# Fitting an antibody to a helical antitoxin domain

A leucine closes the target sequence, offering a hydrophobic side chain on a short tail beside a largely helical surface. The target is an antitoxin Xre/MbcA/ParS-like toxin-binding domain-containing protein from Gammaproteobacteria, and the binder is an antibody Fv. Nothing here rests on measurement: structures and effects alike are predicted.

Target: MKSEIDIEVAKKLFHKIASEWSLTAAEINALLGGTGDIDDRQLTEEDILKISTIAGIYGALQTLFVDESQWRGWVRKPNSDWNGLSALDVMISGKLEDIQKVRNYLSAWGEQHNL

Starting antibody: VH: EVQLLESGGGLVQPGGSLRLSCAASGFFLFPVAMTWVRQAPGKGLEWVSAISFEPSSIYYADSVKGRFTISRDNSKNTLYLQMNSLRAEDTAVYYCAKRQINGSGIWGQGTMVTVSS VL: QSVLTQPPSASGTPGQSVSISCSGTYSNSENSLINWYQQVPGTAPKLLIYANDERRSGVPDRFSGSKSATSAFLAIGGLQSEDDADYYCSTYDNSLKAELFGGGTKLTVL

The predicted pose of the binder on its target:
């Protein structure tokens, strides 16, 4: 199945996620590998793929946790599987593969807990 | 503020079709797993179908495979259940629900489907 | 093939305690998480207990959940008239990719 979201859905969804994770402008730019306001720039195909992967992380957290405070806070919590780095620390390299690493981590966790 | 609202139920003859809708507000459907659950009058809850944010993750109960199709329109934030070749045993209240952990944390109010001659 | 079995009915008087069982065989039972739902007739199910023993926000303390290897229990202490409802257990079966519900228990509070 093709998972296609249009540019406007992608922007709205990313703004929702950024707000829930309390991302700063610097963190947003690091995630997407650019500068400036996401609303003011033309999103590339890679940008849409990054946002779709980030949305996948956001959705997985809502499956793995019931409480809003737990899924909102998870991305900043130090993680021993990443030597004390948080998921956000891993993702702010701006490389799609690092964002996918966090996504794959949550998929493995869900499989381990029959989710 | 988070709500699910089903619609599209009604009376239909055996062999007929209906399309159910589930409009979501307060959250985005795209990144979350959604499910349809039905309940025949006076009976228990029965899982019908699920769709995850990964497009290839669509699942059906054996009783509806080949007749029902789950889908969503992310731009309208709406989940659908297309029901074809309806049978009397499909008579039920149909709920949409949002998956949390291994269950369903948010439910709609339900829409009644009656399949009768 | 997973089946969750609940007693079809239970009863009690206000102030008493009741326990509703949920038992069954499923492919990943030690890692499975049991949910409990309350359904007042004519309304949608409401999730009371998730992850075996965690109460949803707003659910009174008199509701509690527990689980052993193959059985789960919903305990309701200090029964009140509003507890008169149907109760369902459920679990996610990863082999079927489906939430499986128990047959339901009708709780009558006299």

Numbering runs sequentially along each chain, without an antibody numbering scheme. Antibody residues are labelled heavy-chain or light-chain.

In the starting model, heavy-chain F28, F30 and P31 gather around target L13, while heavy-chain I101 makes a backbone hydrogen bond with target T63. Salt bridges join heavy-chain E54 to target R103 and light-chain K97 to target E111. Each mutant is built on the running best, initially this design, and compared with it. Only improvements are carried forward.

## 1. Heavy-chain S56W

Heavy-chain S56W, in CDR-H2, is predicted to be tolerated. Neither serine nor the much larger tryptophan keeps a consistent contact with the target, so the added surface apparently goes unused.

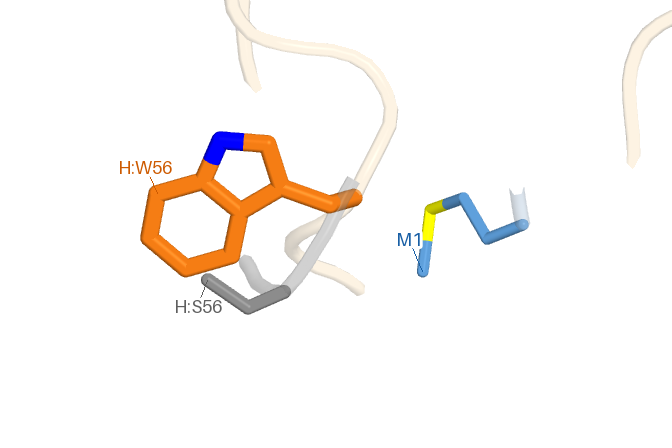
Heavy-chain S56W with target M1; close-ups show the old side chain in gray, the new one in orange and target residues in blue. These views use one predicted model apiece and draw its polar contacts as dashes; only those that persist from model to model count as bonds in the text.

## 2. Heavy-chain F30D/light-chain Y92R

With heavy-chain F30D/light-chain Y92R, computed binding goes down sharply. The CDR-H1 phenylalanine normally rests against target I5, L13 and A55, and the CDR-L3 tyrosine against target L115. The mutant cannot be placed reliably. Charges probably suit these hydrophobic patches poorly, though either substitution could be responsible.

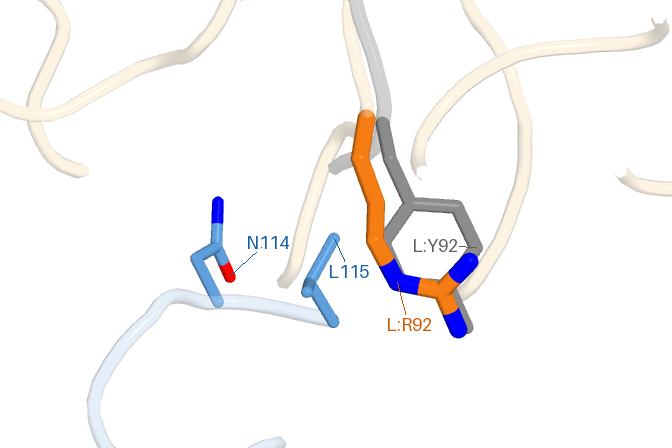
Light-chain Y92R, laid onto the earlier design's pose, with target N114 and L115.

## 3. Light-chain Y92F

Light-chain Y92F leaves predicted affinity essentially unchanged. Without its hydroxyl, the ring gives up packing against target L115 and only grazes N114. Neither the hydroxyl nor that packing seems essential in this pose.

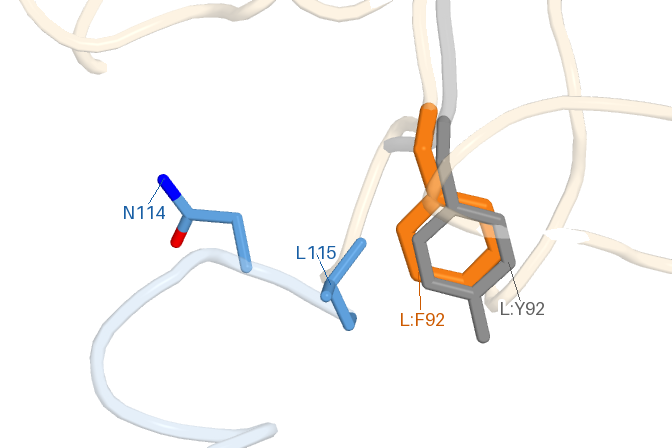
Light-chain Y92F with target N114 and L115.

## 4. Heavy-chain G26A

Heavy-chain G26A, in CDR-H1, makes little difference to computed binding. Glycine and alanine both just brush target K16, so the extra methyl group finds nothing new.

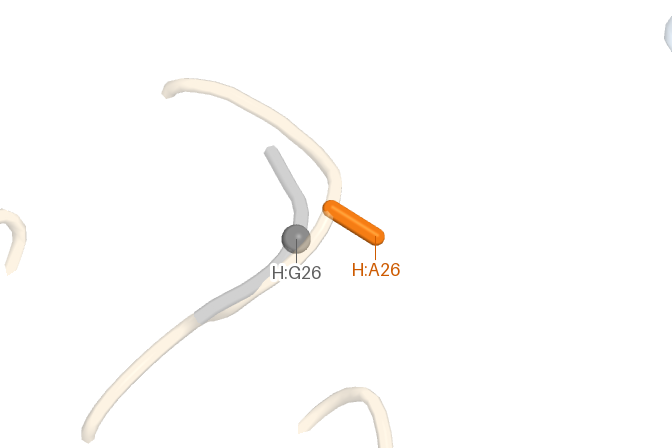
Heavy-chain G26A, with no target residue near enough to draw.

## 5. Heavy-chain F53W

Heavy-chain F53W, in CDR-H2, is predicted to be tolerated. Phenylalanine lies against target G56 and R103, whereas tryptophan keeps only G56. A larger aromatic ring fits but brings no advantage.

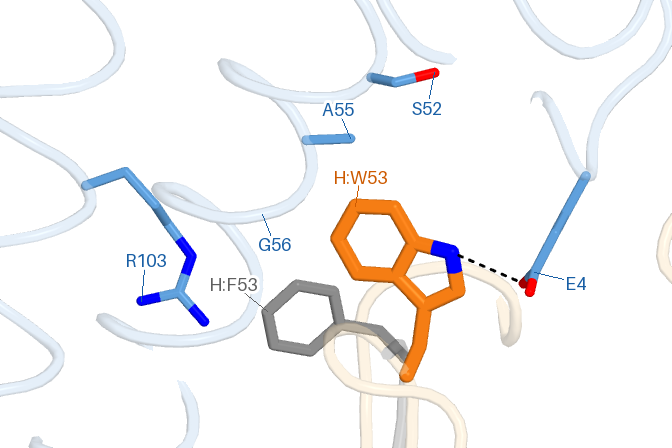
Heavy-chain F53W with target S52, A55, G56 and R103.

## 6. Heavy-chain F28Y/F30V

Heavy-chain F28Y/F30V is predicted to weaken binding greatly. In the running best, heavy-chain F28 covers target K12, L13 and K16, while heavy-chain F30 shares L13. No dependable pose emerges for the mutant. Valine may be too short to replace a ring, or tyrosine's hydroxyl may fit poorly; the pair does not separate these possibilities.

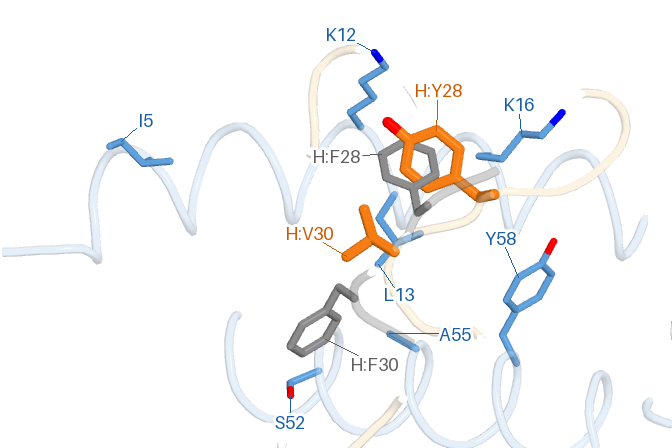
Heavy-chain F28Y/F30V with target I5, K12, L13, K16 and A55.

## 7. Heavy-chain P31V

Predicted affinity falls with heavy-chain P31V, in CDR-H1. Valine keeps proline's contacts with target L13 and Y58 but loses A55, although heavy-chain F30 gains target V9. A branched side chain may sit less comfortably against the helix than proline's compact ring.

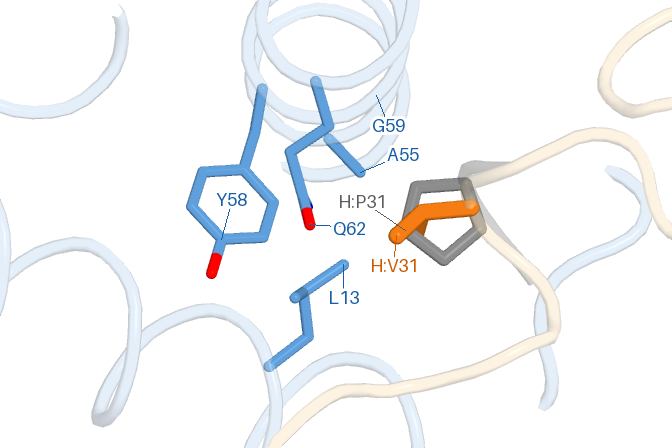
Heavy-chain P31V with target L13, A55 and Y58.

## 8. Heavy-chain F28G/light-chain Y50S

Heavy-chain F28G/light-chain Y50S is predicted to be severely damaging. Glycine removes the ring covering target K12, L13 and K16, and serine removes a framework ring that meets target V66. The binding pose becomes uncertain. Lost nonpolar packing is a likely cause, but each substitution's share is unknown.

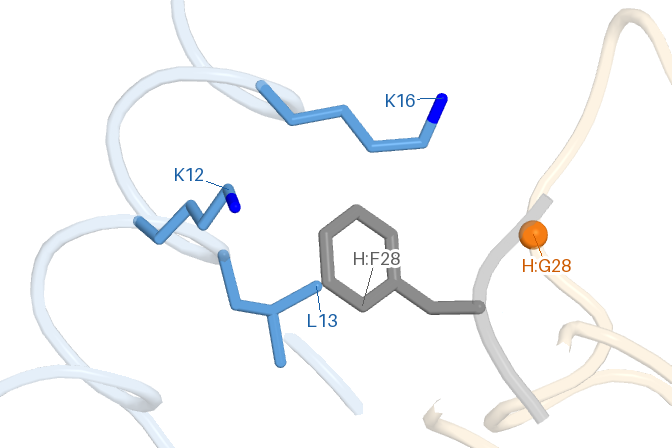
Heavy-chain F28G with target K12, L13 and K16.

## 9. Heavy-chain P55N

Computed binding holds steady with heavy-chain P55N, in CDR-H2. Neither residue engages the target consistently. Elsewhere, heavy-chain V32 gains target Q62 and heavy-chain F53 loses target G56, with no evident net effect.

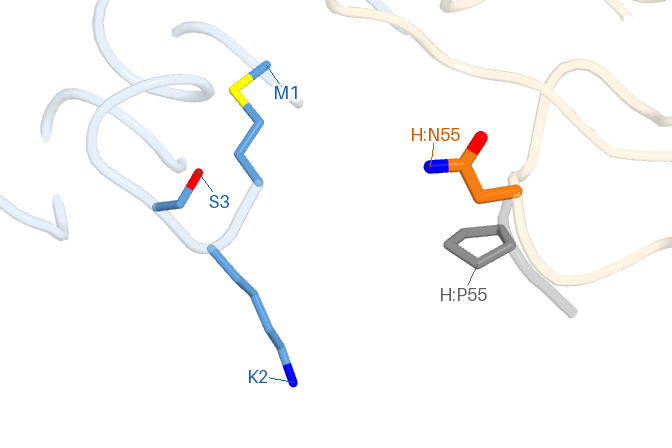
Heavy-chain P55N with target M1, K2 and S3.

## 10. Heavy-chain P31G

Heavy-chain P31G is predicted to strengthen binding, and this mutant becomes the running best. Proline's packing against target L13, A55 and Y58 gives way to a hydrogen bond between the backbones of glycine and target A60.

The pose also shifts. Heavy-chain A33 now packs against target T63 and forms a backbone hydrogen bond to it, while heavy-chain F53 leaves target G56 and reaches T63. Glycine is flexible and has no side chain, so it probably allows an approach that proline and valine both obstruct.

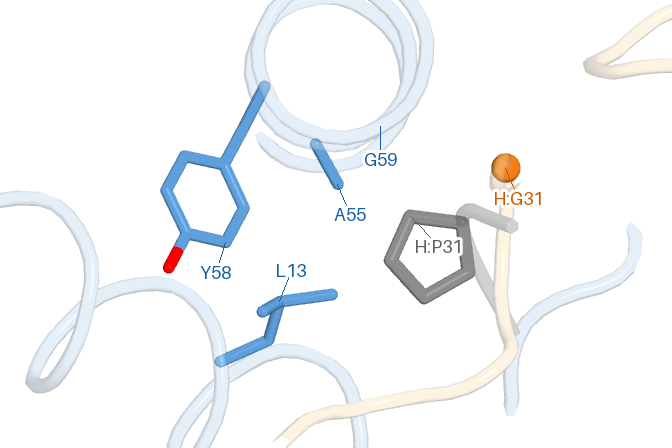
Heavy-chain P31G with target L13, A55, Y58 and G59.

## 11. Heavy-chain I101L/light-chain N94S

Heavy-chain I101L/light-chain N94S leaves the modelled interaction about as strong as before. In the shifted pose, the CDR-H3 isoleucine meets target L64, H113 and L115. Its isomer leucine does the same and preserves the backbone bond to target T63. In CDR-L3, serine replaces asparagine's hydrogen bond to target N114 with simple packing.

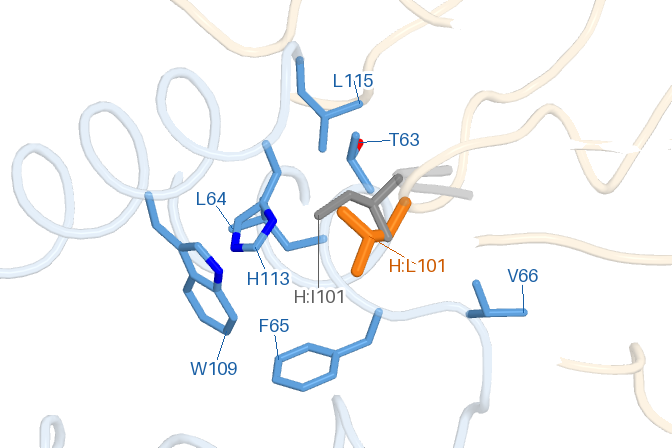
Heavy-chain I101L with target T63, L64, H113 and L115.

## 12. Heavy-chain F53S

The modelled interaction gets weaker with heavy-chain F53S. Phenylalanine now spans target A60, T63, L64, R103, S107, G110 and L115, whereas serine only skims part of that surface. The bond between heavy-chain G31 and target A60 is among the other losses. The ring probably both fills this space and steadies its neighbours.

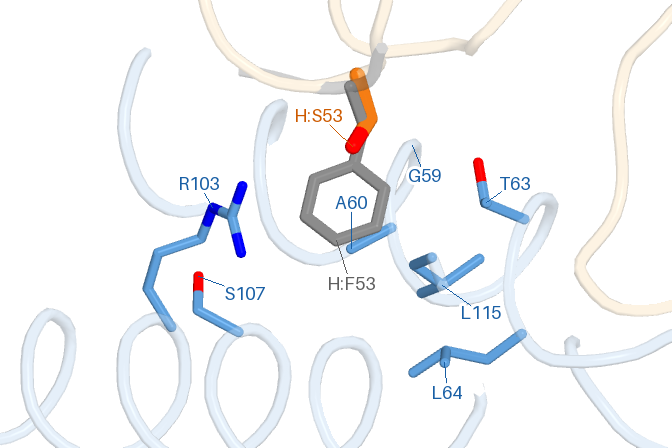
Heavy-chain F53S with target A60, T63, L64, R103 and L115.

## 13. Heavy-chain V32Y

Predicted affinity falls steeply with heavy-chain V32Y, in CDR-H1. Valine sits against target G59, where the absence of a side chain lets the antibody come close to the helix. Tyrosine is probably too bulky for that gap, although the mutant has no trustworthy pose in which to check this.

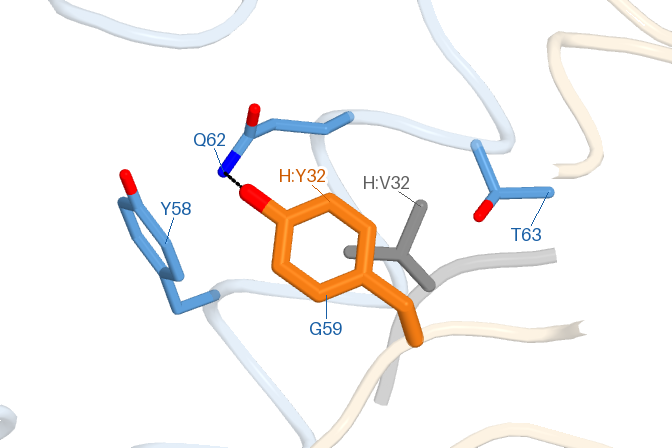
Heavy-chain V32Y with target Y58, G59, Q62 and T63.

## 14. Heavy-chain I101A

Heavy-chain I101A is predicted to be advantageous and joins P31G in the running best. Alanine gives up packing against target L64, H113 and L115 but keeps the backbone bond to T63.

Heavy-chain R99 now reaches target T63, light-chain Y92 meets target L115, and light-chain N31 gains a backbone hydrogen bond to target N114. Hydrogen bonds from heavy-chain G31 and K98 are lost. The benefit may come from this rearrangement, though the contacts alone do not show why the gains outweigh the losses.

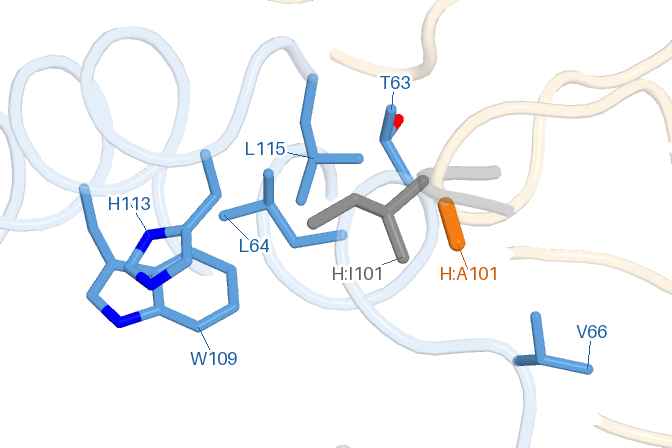
Heavy-chain I101A with target T63, L64, H113 and L115.

## 15. Heavy-chain F53Y/A101Y

Computed binding goes up with heavy-chain F53Y/A101Y, and both substitutions enter the running best. Heavy-chain Y53 retains packing against target A60, T63 and L64 and adds a hydrogen bond to the backbone of target L115, presumably through its hydroxyl. Heavy-chain Y101 keeps the backbone bond to target T63 and, unlike alanine, rests against L115. Light-chain N31 loses its bond to target N114.

Both tyrosines thus engage the terminal leucine, and neither can be credited alone. The result also cautions against concluding that heavy-chain position 101 must be small.

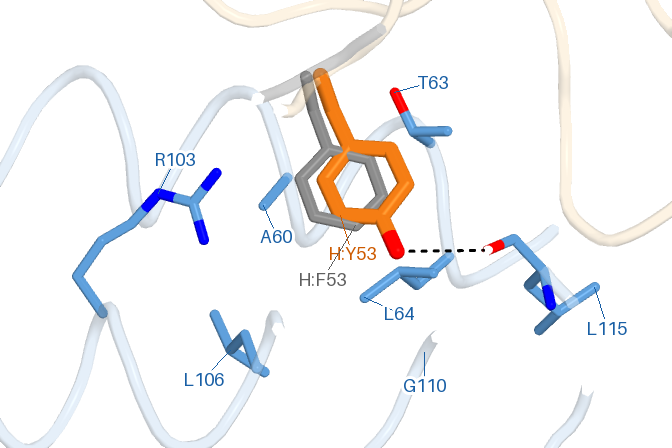
Heavy-chain F53Y with target A60, T63, L64, R103 and L115.

## 16. Heavy-chain G31P/light-chain N31D

With heavy-chain G31P/light-chain N31D, the modelled interaction gets much weaker. Glycine only lightly touches the helix, whereas proline presses against target A55, Y58 and G59. Heavy-chain V32 loses target G59, and heavy-chain A33 loses its hold on target T63. In CDR-L1, asparagine and aspartate alike merely graze target N114. This points to proline undoing the close approach, though the new charge may contribute.

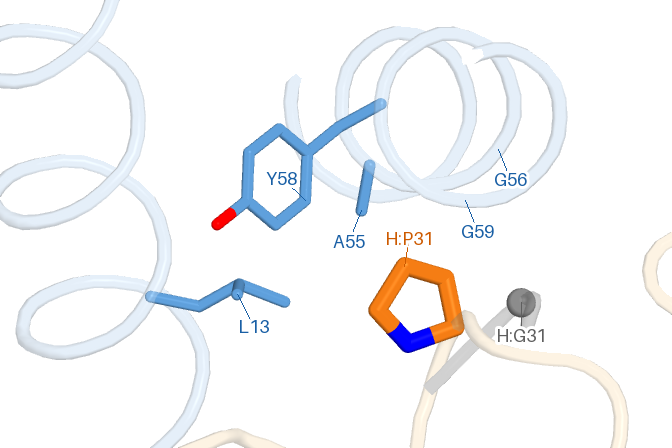
Heavy-chain G31P with target L13, A55, Y58 and G59.

## What the target wants

The best design overall is mutant 15, which differs from the start by heavy-chain P31G/F53Y/I101Y. Its predicted binding is far stronger than the starting antibody's, and its interface is modelled with confidence.

Final antibody: VH: EVQLLESGGGLVQPGGSLRLSCAASGFFLFGVAMTWVRQAPGKGLEWVSAISYEPSSIYYADSVKGRFTISRDNSKNTLYLQMNSLRAEDTAVYYCAKRQYNGSGIWGQGTMVTVSS VL: QSVLTQPPSASGTPGQSVSISCSGTYSNSENSLINWYQQVPGTAPKLLIYANDERRSGVPDRFSGSKSATSAFLAIGGLQSEDDADYYCSTYDNSLKAELFGGGTKLTVL

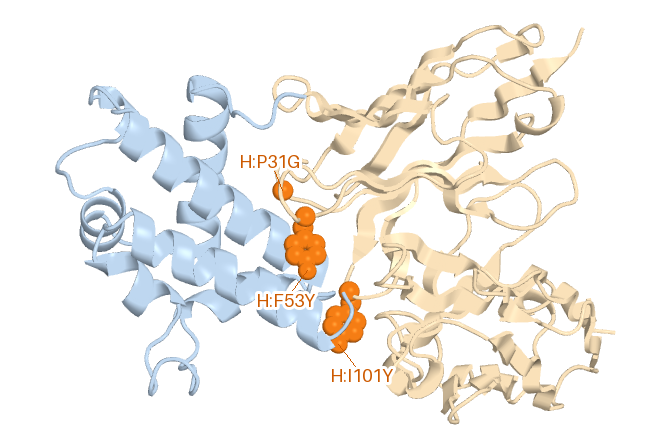
The final complex, with the target in pale blue, the antibody in pale orange and side chains that differ from the start as orange spheres.

The predictions favor phenylalanines at heavy-chain 28 and 30, covering the hydrophobic patch around target L13. Every mutant replacing either is predicted to be severely damaging, although each carries a second substitution.

They also favor a close approach to the target helix from G59 to T63. This calls for glycine at heavy-chain 31, a compact residue such as valine at 32, and backbone hydrogen bonds from heavy-chain 33 and 101 to target T63. Heavy-chain 53 prefers an aromatic ring, while heavy-chain 101 accepts varied sizes; the best modelled combination has tyrosine at both, engaging target L115. The salt bridges from heavy-chain E54 and light-chain K97 appear in both starting and final models, but their importance is untested.

The predictions argue against charging or stripping the aromatic contacts and, in the heavy chain, against proline or valine at 31, a bulky ring at 32 and a small polar residue at 53.